The target was an OsmC/Ohr family protein.

Target sequence: MVEAKLKWTGGIRFEGESLFGHKIVTDGALSAGGDESGYKPTELLMFALAGCTGVDVVTILNKMRQEVTGIEIEVKGQQPEQFPKPFNRIEIKYTFRGKKLDRDKIKQAVHLSEEKYCSVSQTLKGIANIISTVEIIEE

Starting minibinder sequence: SRVMRFRNELLGALREAAKVVSPEVLKEEALKLAVERAYDFALEDEKLGMTDDEAGDVFDFAFDLAKEAKAEAENQ

Folding the sequences together gives this model.
Amino acid sequence: MVEAKLKWTGGIRFEGESLFGHKIVTDGALSAGGDESGYKPTELLMFALAGCTGVDVVTILNKMRQEVTGIEIEVKGQQPEQFPKPFNRIEIKYTFRGKKLDRDKIKQAVHLSEEKYCSVSQTLKGIANIISTVEIIEE
Amino acid sequence: SRVMRFRNELLGALREAAKVVSPEVLKEEALKLAVERAYDFALEDEKLGMTDDEAGDVFDFAFDLAKEAKAEAENQ
């Protein structure tokens, strides 16, 4: 069971606490009547996708004995111009830094996360076309 | 042993795949299958005390078997 609870704090701002006791704040853009005092709700979905697949690829690559020294994950979601505005295209760019990295192993770790282990990716695939790219920088 | 059973089961699955797909497609399918089976095996055996080096050996073994399956299919 994964749960979330938010309490309204005025305007369009909400507060909550994670399972691990971390404070989370959501708010909106100034143009939407918010104060930009927290995360825009839609960006939290992009962060959730990046974080979920990030945990997977780190875990898998460690088991593959890949000496990764840096990982960056950039997620960009596209929405229609008119409501309803679900994300219909999501691009994930992975950048891996390390020594003697094996391209096939890196690609398969990403693939395994996206096709099986990343719950966020599996949830979003019902509506969104998710496209990933991998960049490897040898150090 | 569990590793020998894993190897035999993966070999069997790759041979079945080779009967129904082209050699070019088999390379990608074999890698996907091998990595998935290796990770599932490593996750299961972590509870039984598998070391990181043993997990790495399982993955290297799986990648090698996937490459053998592609080469075997190309000869048929």

None of these binders was made or assayed, so every structure and outcome here is a computed prediction.

The first variant carried L43F, in helix 2 of the binder. With this edit, the starting design was predicted to be matched as a binder. Neither version could be placed reliably on the target, so no contacts explained the tie. The start remained the incumbent, meaning the best design so far.

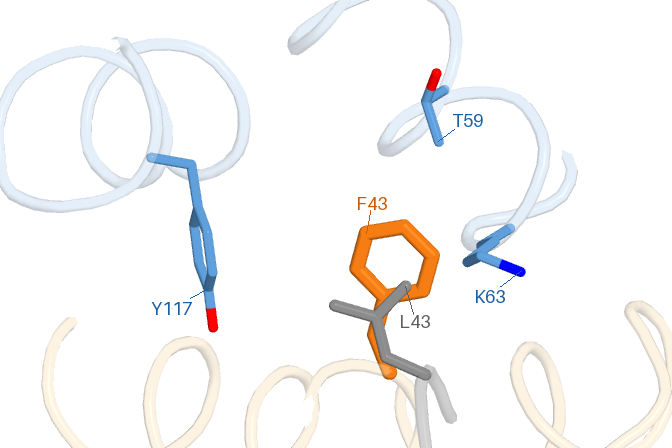
Binder edit L43F, with the old side chain in gray, the new one in orange, and target T59, K63 and Y117 in blue. In every panel, a dashed line is a polar contact in that particular model; some don't hold up in repeat predictions, and the text doesn't count them.

Predicted affinity after L43V and A55S, in helices 2 and 3 respectively, stood about level with the incumbent's. The binder now had a defined placement, with its V43 resting against target K63 and its S55 hydrogen-bonded to that lysine's backbone. These contacts brought no clear advantage, and neither edit was kept.

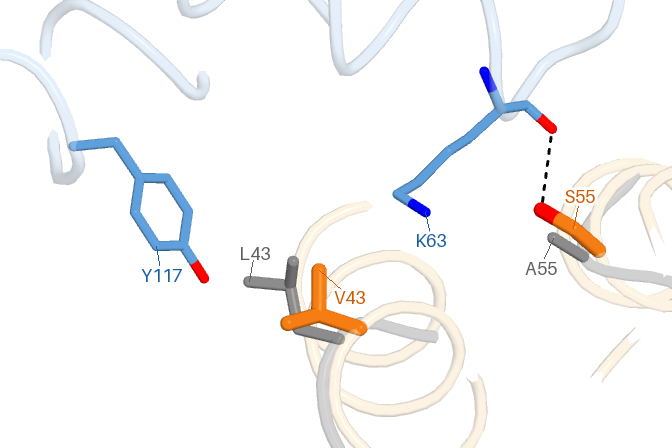
Binder edits L43V and A55S, shown with target K63 and Y117.

The binder with D40Y, in helix 2, was a comparable hit to the incumbent in the predictions. Exchanging an acid for an aromatic ring left the binding geometry as uncertain as before, and the edit was dropped.

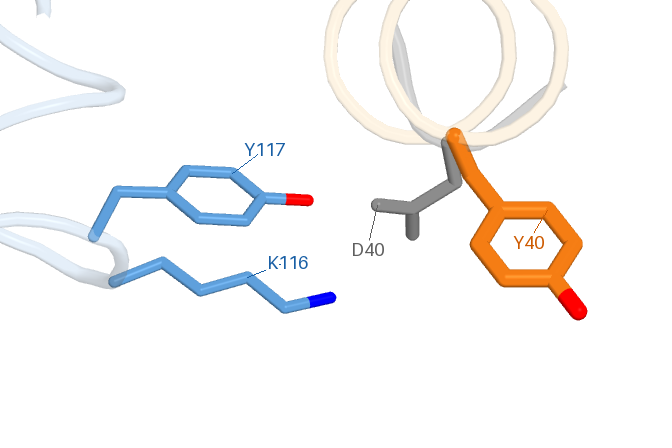
Binder edit D40Y, shown with target K116 and Y117.

If tested, D60S in helix 3 was expected to come out behind the incumbent. Serine removed a negative charge, but with no dependable placement for either design, the loss could not be traced to a contact. The aspartate stayed.

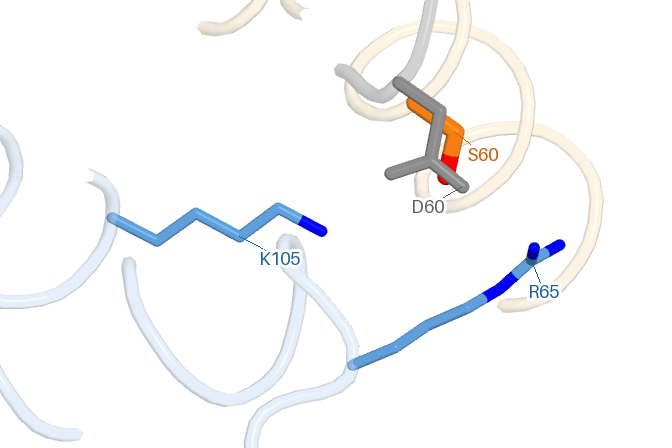
Binder edit D60S, shown with target R65 and K105.

When G56Y was introduced in helix 3, the modelled complex was weaker. A bulky ring may have been hard to accommodate where glycine had no side chain, although there were no trustworthy contacts to confirm this. Glycine was retained.

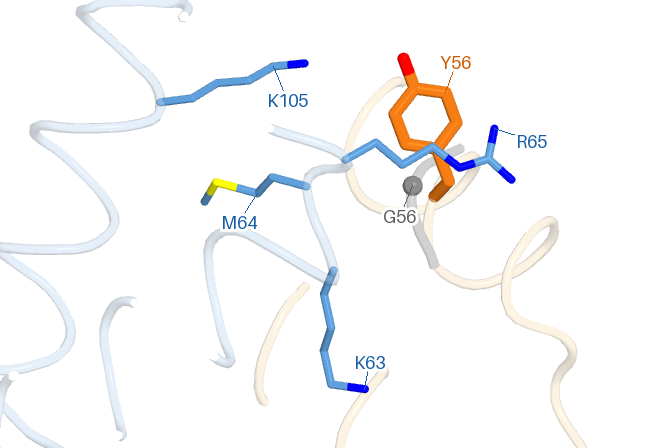
Binder edit G56Y, shown with target K63, M64, R65 and K105.

With A55V and F61M made together in helix 3, the incumbent was predicted to be outperformed by a wide margin. The previously unsettled binder took up a defined position, with its V55 against target K63, whose long hydrocarbon stem can suit a small nonpolar neighbour. Binder M61 made no consistent contact with the target. This comparison could not divide the credit between the edits, and both were carried forward.

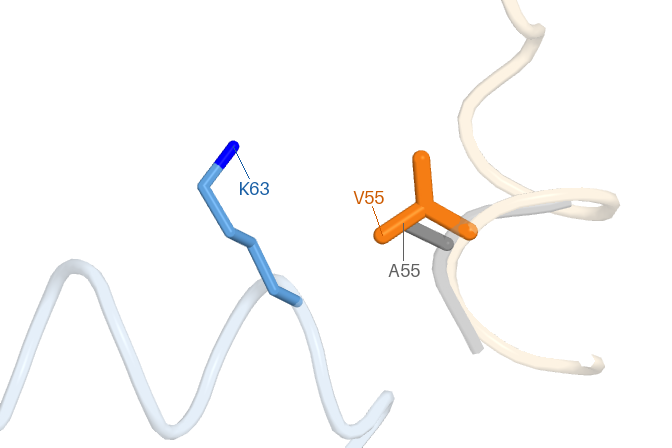
Binder edit A55V, shown with target K63.

Computed affinity after the reversal V55A stood below that of the new incumbent. Alanine only grazed target K63, where valine had packed, and a new backbone-to-backbone hydrogen bond between binder G56 and that lysine did not make up the difference. Because binder M61 was unchanged, this variant isolated a benefit of valine, probably its larger nonpolar surface. Valine stayed.

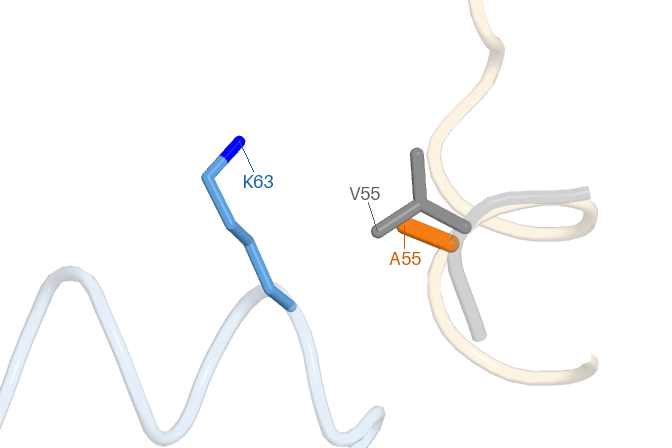
Binder edit V55A, shown with target K63.

The binder with D60Q was predicted to be a weaker hit than the incumbent. Its aspartate had formed salt bridges with target R65 and K105, whereas glutamine offered only a hydrogen bond to K105. The bridge from binder D53 to target R65 disappeared too. This basic patch appeared to need a negative charge, which would also fit the earlier result with serine. The edit was discarded.

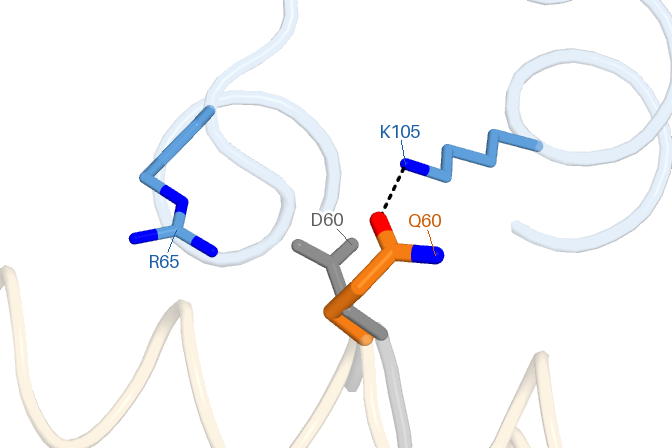
Binder edit D60Q, shown with target R65 and K105.

Had L43F and D60Y been tested together, the variant would have been expected to finish far behind the incumbent. Binder L43 had lain against target Y117, and binder D60 had paired with target R65 and K105, but afterwards no reliable arrangement emerged. Losing the acid was a plausible cause, given the other edits at that position, though phenylalanine could also have contributed. Neither edit was kept.

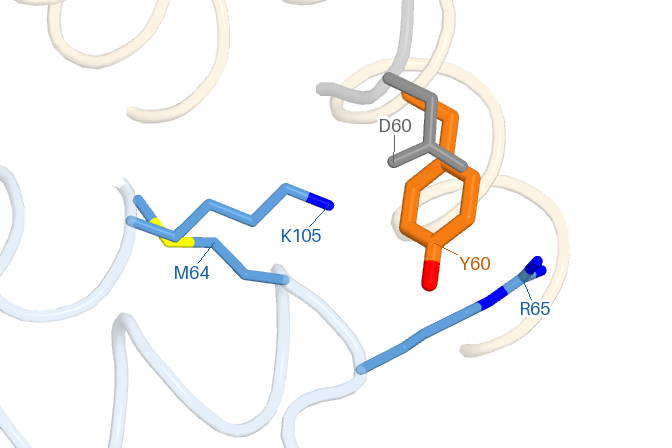
Binder edit D60Y, shown with target M64, R65 and K105.

When F63K was introduced in the binder's helix 3, the predicted complex was much weaker. The phenylalanine had nestled among target M64, D104, K105 and Q108, and with lysine the binder lost its defined position. The ring probably covered the methionine and the carbon portions of its polar neighbours, a job poorly suited to a flexible, charged side chain. Phenylalanine was retained.

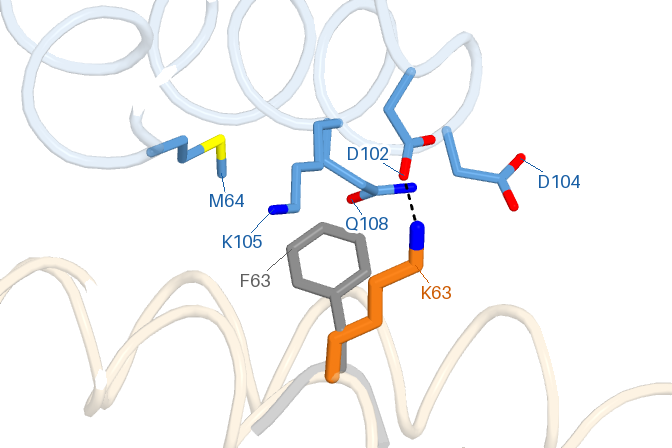
Binder edit F63K, shown with target M64, D102, D104, K105 and Q108.

With V35S in helix 2, the incumbent was outperformed as a binder in the predictions. Valine had touched target M64 and Q108, while serine stayed against Q108 and added a hydrogen bond to it. A small hydroxyl group apparently suited the glutamine's amide well enough to outweigh some lost packing, including that of binder E36 against target K116. V35S joined A55V and F61M in the incumbent.

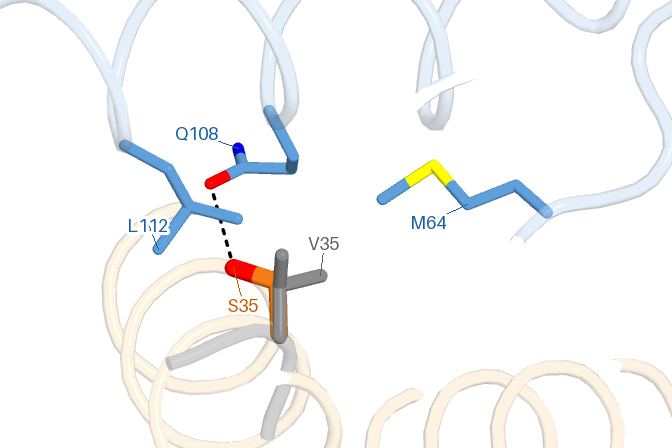
Binder edit V35S, shown with target M64, Q108 and L112.

Modelled affinity after Y39F in helix 2 and D60Y in helix 3 stood far below the incumbent's. Binder Y39 had fitted against target I60, K63, L112 and Y117, and binder D60 had bridged target R65 and K105. The variant could not be positioned with confidence. Both pairs containing D60Y had now fared badly, which cast suspicion on that edit and left the value of the binder's Y39 hydroxyl unknown. Both edits were dropped.

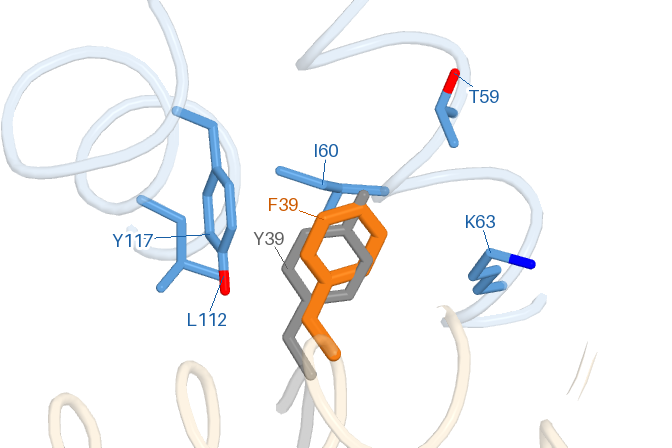
Binder edit Y39F, shown with target T59, I60, K63, L112 and Y117.

The binder with L31Q, in helix 2, was computed to be a weaker hit than the incumbent. Leucine had leaned on target D104 and Q108. Glutamine preserved both contacts and added a hydrogen bond to D104, so the contacts alone did not explain the decline. Perhaps the bond failed to repay the cost of stripping water from the amide. Leucine stayed.

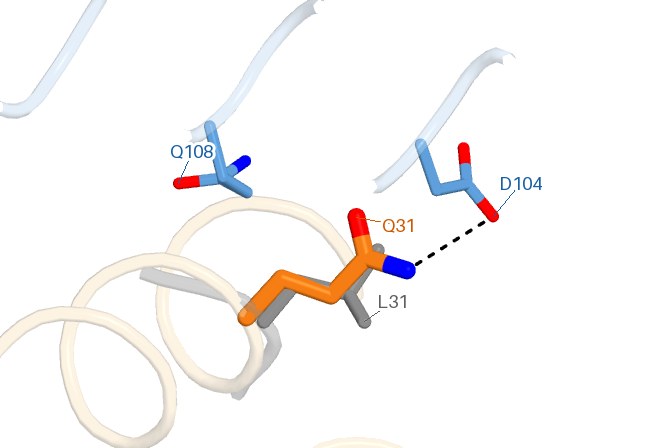
Binder edit L31Q, shown with target D104 and Q108.

If tested, D40P in helix 2 was expected to come out ahead of the incumbent. Aspartate had made a salt bridge with target K116 and a hydrogen bond to target Y117, while proline merely brushed Y117. Elsewhere, binder S35 gained packing against target L112. Proline often bends a helix, so a small shift may have seated this one better. The edit was carried forward.

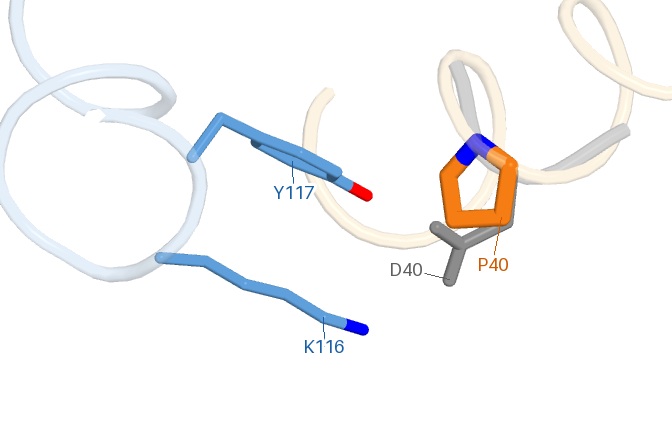
Binder edit D40P, shown with target K116 and Y117.

When D45N was introduced in helix 2, the complex was predicted to be tighter. The aspartate's salt bridge with target K63 was lost and asparagine found no lasting partner on the target, but binder E36 came to rest against target H111. The local contacts did not account for the gain, which may have reflected a better fit further along the helix. D45N became part of the incumbent.

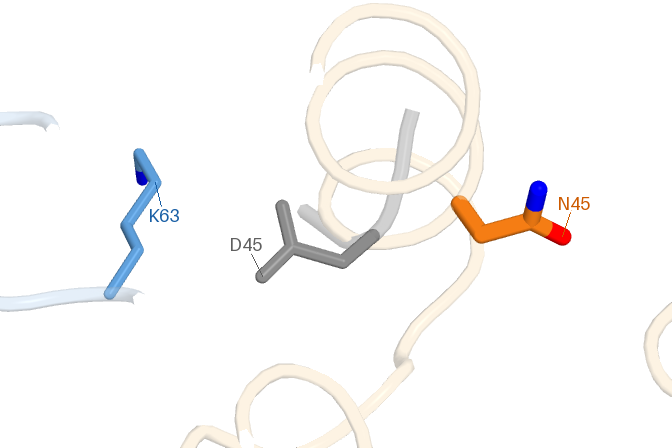
Binder edit D45N, shown with target K63.

Against a variant with E46Q in helix 2 and F59Y in helix 3, the incumbent was predicted to be by far the better binder. The salt bridge from binder E46 to target K63 became a hydrogen bond, while tyrosine covered target K63 and M64 as phenylalanine had. The lost charge, a poorly accommodated hydroxyl, or both could have been responsible. Neither edit was adopted.

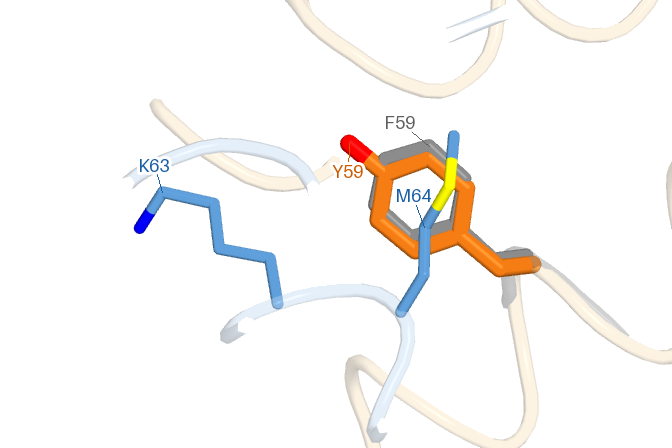
Binder edit F59Y, shown with target K63 and M64.

Predicted affinity after F59V stood below that of the incumbent. Phenylalanine had spanned target K63 and M64, but valine reached only M64. Binder V55 also lost its packing against target K63, and binder D53 its backbone hydrogen bond to target R65. A new contact between binder L43 and target K63 did not compensate. The ring seemed to support the contacts around it, and it was retained.

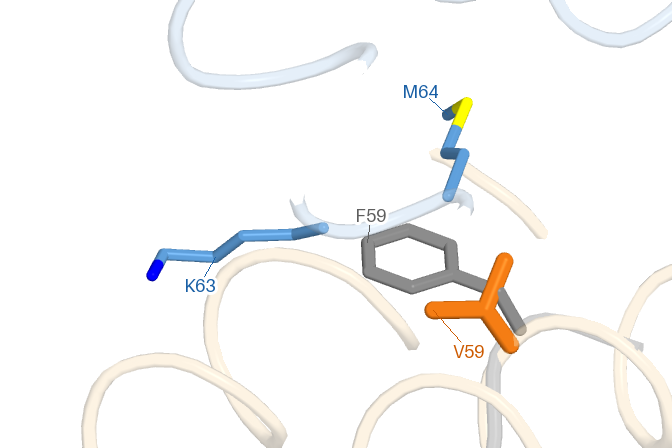
Binder edit F59V, shown with target K63 and M64.

The best design overall carried V35S, D40P, D45N, A55V and F61M. It was predicted to bind far better than the start, and its interface was modelled with confidence.

Final sequence: SRVMRFRNELLGALREAAKVVSPEVLKEEALKLASERAYPFALENEKLGMTDDEVGDVFDMAFDLAKEAKAEAENQ

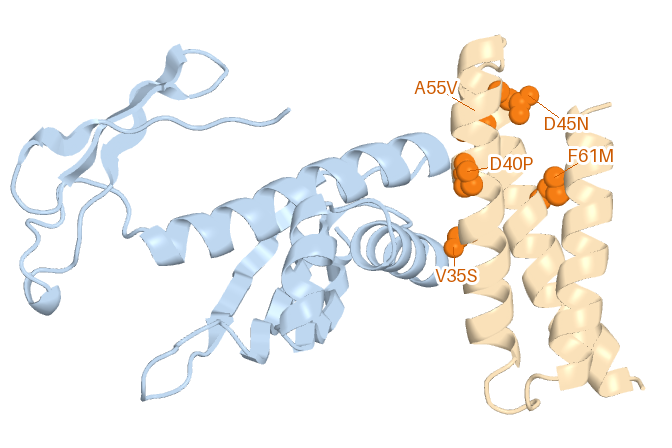
The whole final complex, with the target in pale blue, the binder in pale orange and the side chains that differ from the start as orange spheres.

The predictions favored a binder that laid nonpolar side chains over the target's helical surface and placed complementary charges around them. On binder helix 3, that meant valine at 55 against target K63, phenylalanine at 59 across target K63 and M64, and phenylalanine at 63 among target M64, D104, K105 and Q108. Binder position 60 did best with an acid facing target R65 and K105. Binder D53 and D57 also paired with that arginine, and binder G56 held it through a backbone hydrogen bond.

On binder helix 2, the predictions favored leucine at 31 against target D104 and Q108, a small hydrogen-bonding serine at 35 beside target Q108, and proline at 40 and asparagine at 45 over aspartates. Binder Y39 supplied broad aromatic packing, binder K32 and E36 met target H111, and binder K27 and E46 formed salt bridges with target D104 and K63 respectively, although none of these was edited alone.

The changes to avoid in the binder, according to the predictions, were removing the charge at 60, shrinking 55 or 59, putting lysine at 63 or glutamine at 31, adding a bulky ring at 56, and combining E46Q with F59Y.